Side-chain changes in a minibinder against a HicB-like antitoxin

The target was a bacterial protein containing a HicB-like antitoxin domain.

Target sequence: MKKNKQLSYYLDLDYTMRLKKNVDGSYFVEVEELPGCFSEADSKQAALTMIEDAKKTWLEVALERKISIPEPVQDEYSGKLHLRLPKFLHRTLVYHARREGVSLNTYITSNLSRDI

Starting binder sequence: SKSREAFIELIELLIDLFEKSLAKIEAAGAKEALKLLKQFKEEAHKYRRKYKDLVTEKQLAIYDKTAFAFTTELLEIVLEKMKKEKEEADNNNN

Predicted starting complex, target first:
Amino acid sequence: MKKNKQLSYYLDLDYTMRLKKNVDGSYFVEVEELPGCFSEADSKQAALTMIEDAKKTWLEVALERKISIPEPVQDEYSGKLHLRLPKFLHRTLVYHARREGVSLNTYITSNLSRDI
Amino acid sequence: SKSREAFIELIELLIDLFEKSLAKIEAAGAKEALKLLKQFKEEAHKYRRKYKDLVTEKQLAIYDKTAFAFTTELLEIVLEKMKKEKEEADNNNN
């Protein structure tokens, strides 16, 4: 764990990139979680390449200077799921959960647990 | 040669931009320093775009390396300011 907090650890994190096309046709890209980590280039591909170099440098500076490094939200298995359901399935799940006297979440979770 | 004169102009523009940006960033708080860093990179790119057809590819690569080195120096200052302001805020909260 303590040795996992070096450059390679942060480079593997899924940082959020924001890409914007400027009025003059150039592209601006930034890493949302890392203040000051941005690049500008004449093409989308060049901007995305340059932002990777900028991210590496940002992280190297922060590690060398012992600056706190923000991590992106790494919610691989938070237990939260955003689900879009057909209306008929949603109604059916609500109906069955009510009949069994449990929450919708409990009903879905119980049924999924039995089938996997 | 024409490309050498253009390259000298380009490098002088970058150095002047860096010196002015450095002075302003050193005097600014972290939030303003971050804005100034963004402005430095934007202006350095505008110079690059203006001169890219007037200089050789080798000269442009030197410009890019120099701009990257200057950006890194400014970034170090900005991040140190952010660190110090966070530490001061934490210490004042007891």

All structures and outcomes here were computed, and none was measured in an experiment.

The first mutant, H45K+K83D, was predicted to bind far worse than the starting design, which remained the running best. The binder's His45, in helix 2, had rested against target Glu40 and Ala41 and hydrogen-bonded to Asp42. Its Lys83, in helix 3, had touched target Ile67 and hydrogen-bonded to the backbone of Arg65. The mutant could not be placed reliably on the target, so its contacts were unknown, and neither substitution could be blamed alone.

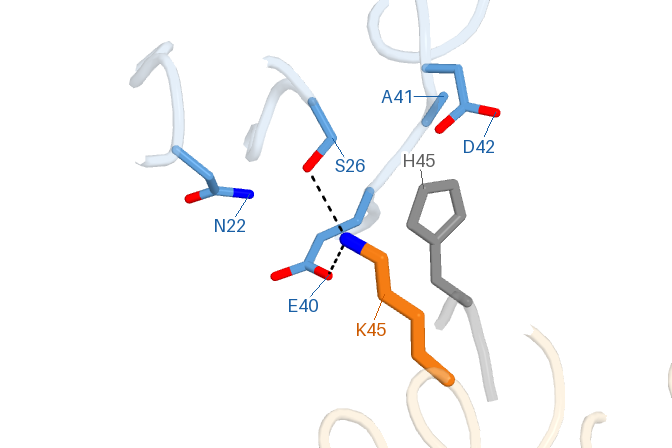
H45K is shown with the old side chain in gray, the new one in orange, and target Asn22, Ser26, Glu40, Ala41 and Asp42 in blue. Each close-up shows one of several predicted models, with close polar atoms joined by dashes; some don't hold up in repeat predictions, and the text doesn't count them.

K38L+E76A came out as likely a looser binder than the running best and was dropped. Binder Lys38, in helix 2, had lain against target Phe28 and Phe38. Binder Glu76, in helix 3, had touched target Val61 and formed a salt bridge with Arg65, though it sat near the like-charged Glu64. No dependable pose emerged to explain the loss.

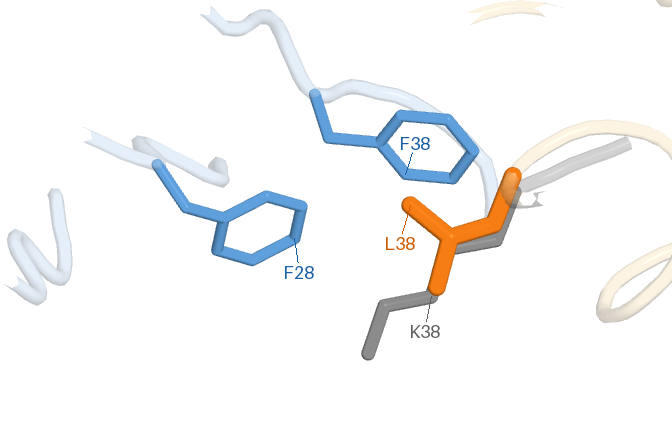
K38L is shown with target Phe28 and Phe38.

Between the running best and K41V, the mutant was the better predicted binder by a wide margin, and it became the new running best. In helix 2, binder Lys41 had leaned on target Phe38 and hydrogen-bonded to its backbone, whereas valine only grazed Glu40. Elsewhere, binder Phe68 gained contact with target Ala54, and binder Glu76 was no longer close to target Glu64. A compact, uncharged side chain may have let the helices settle better, but the contacts alone did not explain so large a gain.

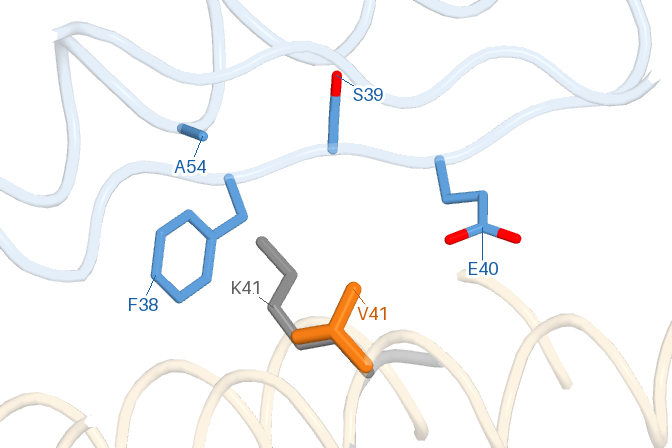
K41V is shown with target Phe38, Ser39, Glu40 and Ala54.

With the running best as the baseline, L34I+L79F sharply lowered predicted affinity and was discarded. At binder position 34, in helix 2, isoleucine touched target Pro35 as leucine had. At position 79, in helix 3, phenylalanine kept leucine's contacts with target Trp58 and Ile67 and added Val61 and Ala62. Binder Glu42 also reached target Phe28, but binder Met82 lost target Pro35, and binder Lys83 lost its hydrogen bond to target Arg65. The ring may have displaced the end of helix 3, though the substitutions were not separated.

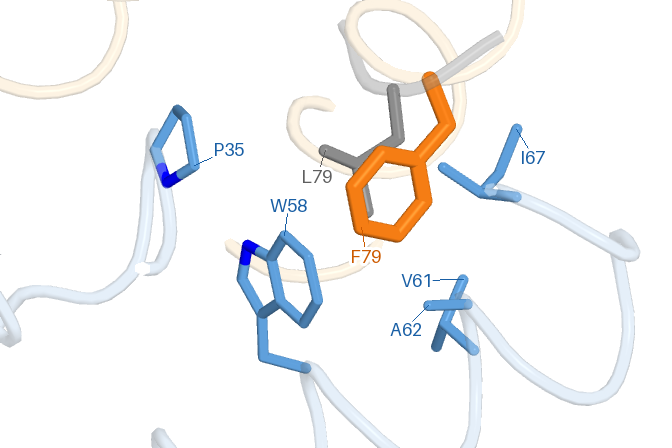
L79F is shown with target Pro35, Trp58, Val61, Ala62 and Ile67.

K38Y+L79F greatly weakened modelled binding and was also discarded. Aromatic rings replaced the binder's Lys38, beside target Phe28 and Phe38, and its Leu79, beside target Trp58 and Ile67. The prediction gave no trustworthy arrangement of the complex. Both mutants containing L79F had fared badly, which cast suspicion on it without isolating it.

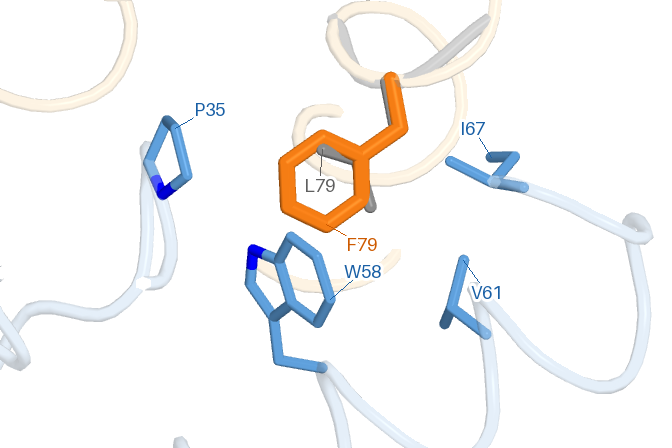
L79F is laid onto the earlier design's pose, with target Pro35, Trp58, Val61 and Ile67.

Versus the running best, M82V was predicted to bind worse, so methionine stayed. Binder Met82, in helix 3, had reached Pro35 in a target loop, while valine made no lasting contact. The shorter side chain probably could not span the gap.

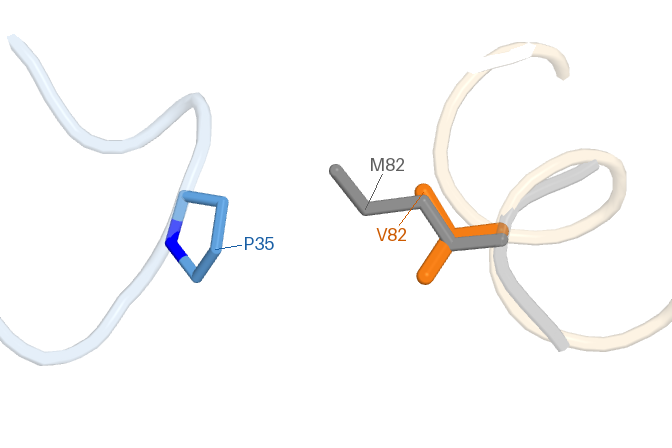
M82V is shown with target Pro35.

F68K+E76A was computed to be a tighter binder and took over as the running best. In helix 3, binder Phe68 had lain against Asp53, Ala54 and Thr57 of a target helix, and lysine instead formed a salt bridge with Asp53. Binder Ala76 gave up glutamate's salt bridge and only brushed target Val61 and Arg65. Binder His45 also gained a hydrogen bond to the backbone of target Glu40. A positive charge plausibly suited the aspartate better than a nonpolar ring did, but the credit belonged to the pair.

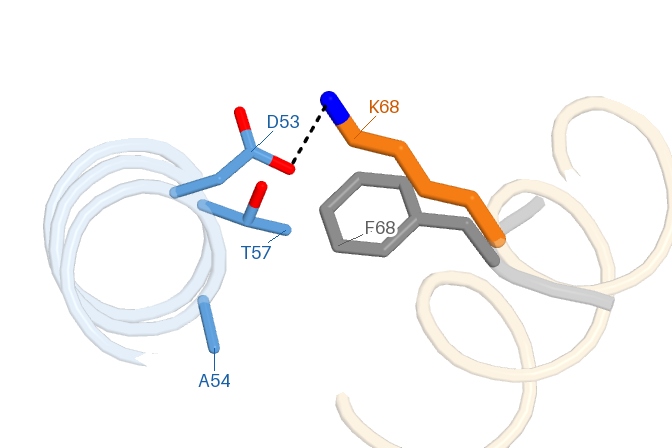
F68K is shown with target Asp53, Ala54 and Thr57.

Of the running best and K38L+L75Y, the running best was by far the better predicted binder, and it stayed. Binder Lys38 had contacted target Phe28 and Phe38, and binder Leu75, in helix 3, had nestled against target Gly36 and Trp58. Tyrosine may have been too large or too polar there, but with an uncertain pose and two substitutions, that was only a guess.

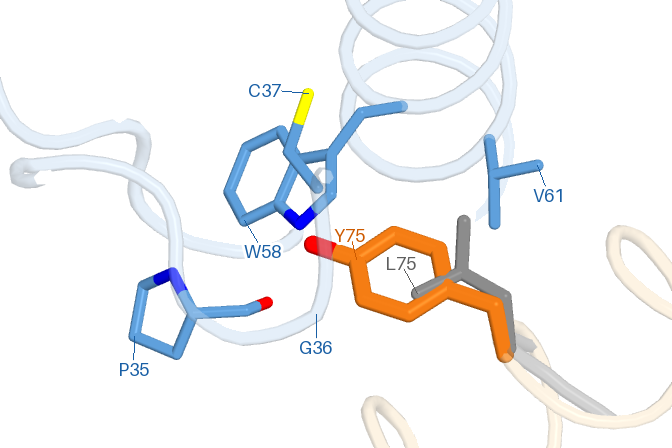
L75Y is laid onto the earlier design's pose, with target Pro35, Gly36, Cys37, Trp58 and Val61.

Against the same baseline, L75N lowered predicted affinity steeply and was rejected. Binder Asn75 kept leucine's contact with target Gly36 but lost Trp58. Asparagine is close to leucine in size but polar, which suggested that this position needed a hydrophobic surface against the tryptophan ring.

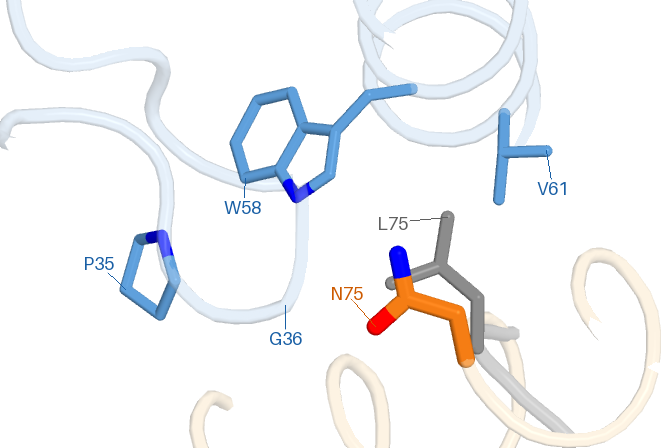
L75N is shown with target Pro35, Gly36, Trp58 and Val61.

L79M weakened predicted binding and was not kept. Methionine preserved binder Leu79's contacts with target Trp58 and Ile67 and extended to Val61 and Ala62, as phenylalanine had. Touching more of the target did not help. Leucine's compact, branched shape may have fitted better than either a flexible chain or a ring.

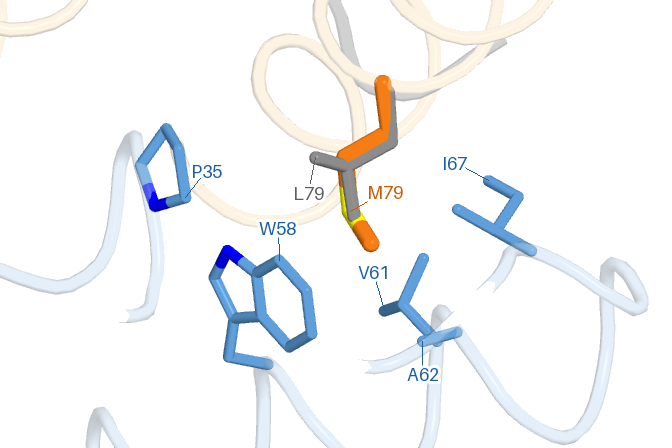
L79M is shown with target Pro35, Trp58, Val61, Ala62 and Ile67.

Compared with the running best, A76L bound worse in the model, so alanine remained. Binder Ala76 had only skimmed target Val61 and Arg65, whereas leucine pressed against both. Since the earlier exchange of glutamate for alanine had been part of an improvement, a small side chain may have suited this spot by letting helix 3 sit close.

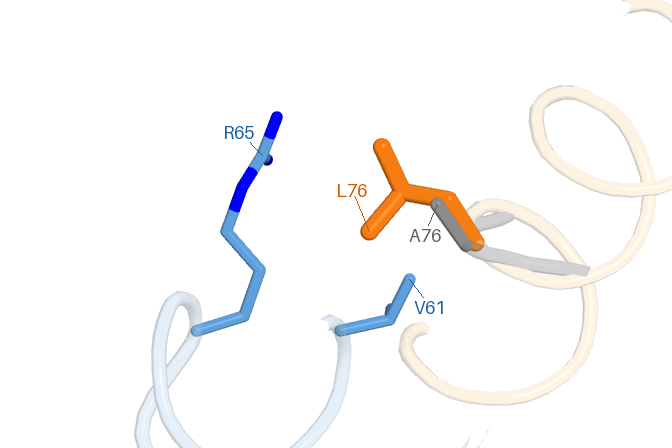
A76L is shown with target Val61 and Arg65.

H45N gave a binder expected to be looser than the running best and was set aside. Asparagine kept binder His45's hydrogen bond to the backbone of target Glu40 and also bonded to its side chain. However, the packing against target Glu40 and Ala41 and the bond to Asp42 disappeared, and binder Arg49 lost its hydrogen bond to the backbone of target Asp24. Histidine's ring seemed to offer a mix of reach, flat surface and hydrogen bonding that the amide could not match.

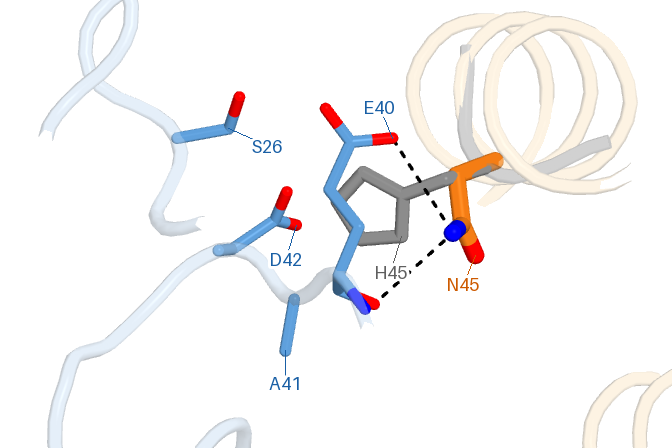
H45N is shown with target Ser26, Glu40, Ala41 and Asp42.

Between the running best and K38L alone, the prediction strongly preferred the running best, so lysine stayed. Leucine touched target Phe28 and Phe38 just as binder Lys38 had, leaving the loss unexplained by contacts. One possibility was a cation–pi attraction between lysine's charge and the aromatic rings, which neither leucine nor the earlier tyrosine could supply.

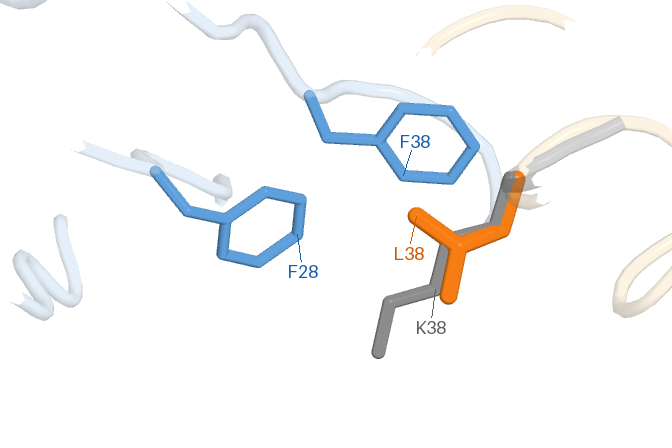
K38L is shown with target Phe28 and Phe38.

Relative to the running best, E42K+K65A raised predicted affinity, and both substitutions were carried forward. Binder Glu42, in helix 2, had sat close to the negative charge of target Glu40. Lysine turned that repulsion into a salt bridge and also lay against target Phe28. Binder position 65, in helix 3, made no stable contact as lysine or alanine. The charge reversal was the likelier cause, although it was not tested alone.

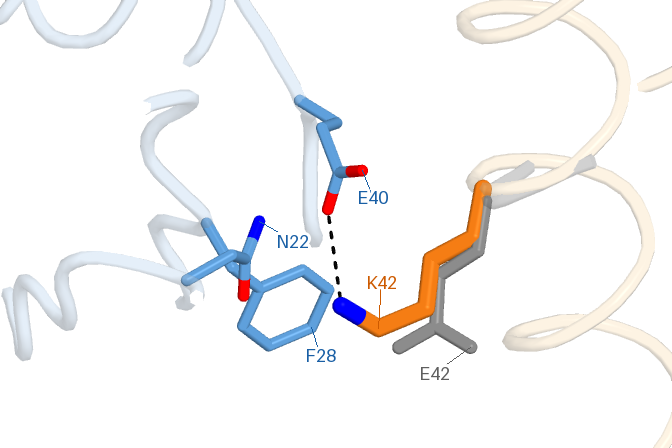
E42K is shown with target Asn22, Phe28 and Glu40.

S1N+I8E had essentially no effect on predicted binding and was not adopted. Binder position 1, in a loop, and position 8, in helix 1, held no persistent contact with the target before or after, which probably explained their tolerance.

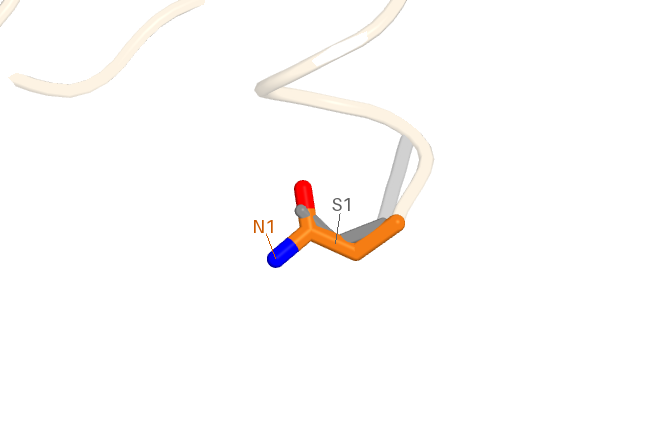
S1N is shown, with no target residue close enough to be drawn.

Versus the running best, L34G+K52Y was predicted to bind far worse and was dropped. Binder Leu34 had been resting on target Pro35 and Phe38, while glycine scarcely reached Phe38. Binder Lys52, also in helix 2, had formed a salt bridge with target Asp42, while tyrosine found no steady partner. Binder Val41 also lost a contact it had by then acquired with target Ser39. Either substitution could have hurt, and glycine may also have loosened the helix.

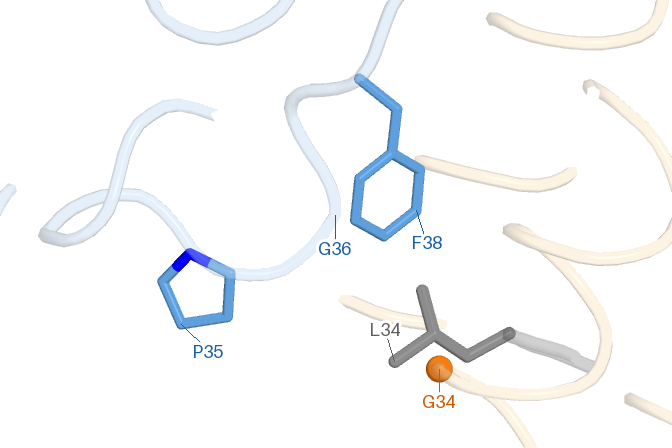
L34G is shown with target Pro35, Gly36 and Phe38.

The best design overall carried K41V+E42K+K65A+F68K+E76A. It had a confidently modelled interface and was predicted to bind far better than the start.

Its sequence: SKSREAFIELIELLIDLFEKSLAKIEAAGAKEALKLLKQFVKEAHKYRRKYKDLVTEKQLAIYDATAKAFTTELLAIVLEKMKKEKEEADNNNN

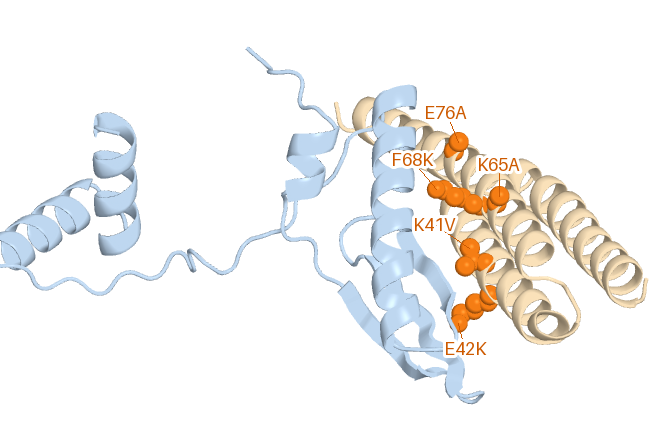
The whole final complex is shown with the target in pale blue, the binder in pale orange, and the side chains that differ from the start as orange spheres.

Against this target, the predictions favored an interface carried by binder helices 2 and 3. At its hydrophobic center, the binder's Leu34, Leu37 and compact Val41 gathered on target Phe38, and its long Met82 reached target Pro35. Leucines at binder positions 75 and 79 covered target Trp58, with a small alanine nearby at 76. Binder position 38 did best as lysine, even beside the target's Phe28 and Phe38.

Around the target's acidic residues, the predictions favored positive charges and hydrogen bonds: binder Lys42 for target Glu40, binder Lys68 for target Asp53, and binder His45 along target Glu40 to Asp42. The best design also retained salt bridges from binder Arg49 to target Asp24 and Asp42, from binder Lys52 to target Asp42, and from binder Glu80 to target Arg65. On the binder, the predictions argued against leucine at 38 or 76, asparagine at 45 or 75, a longer side chain at 79, a shorter one at 82, and probably a negative charge at 42.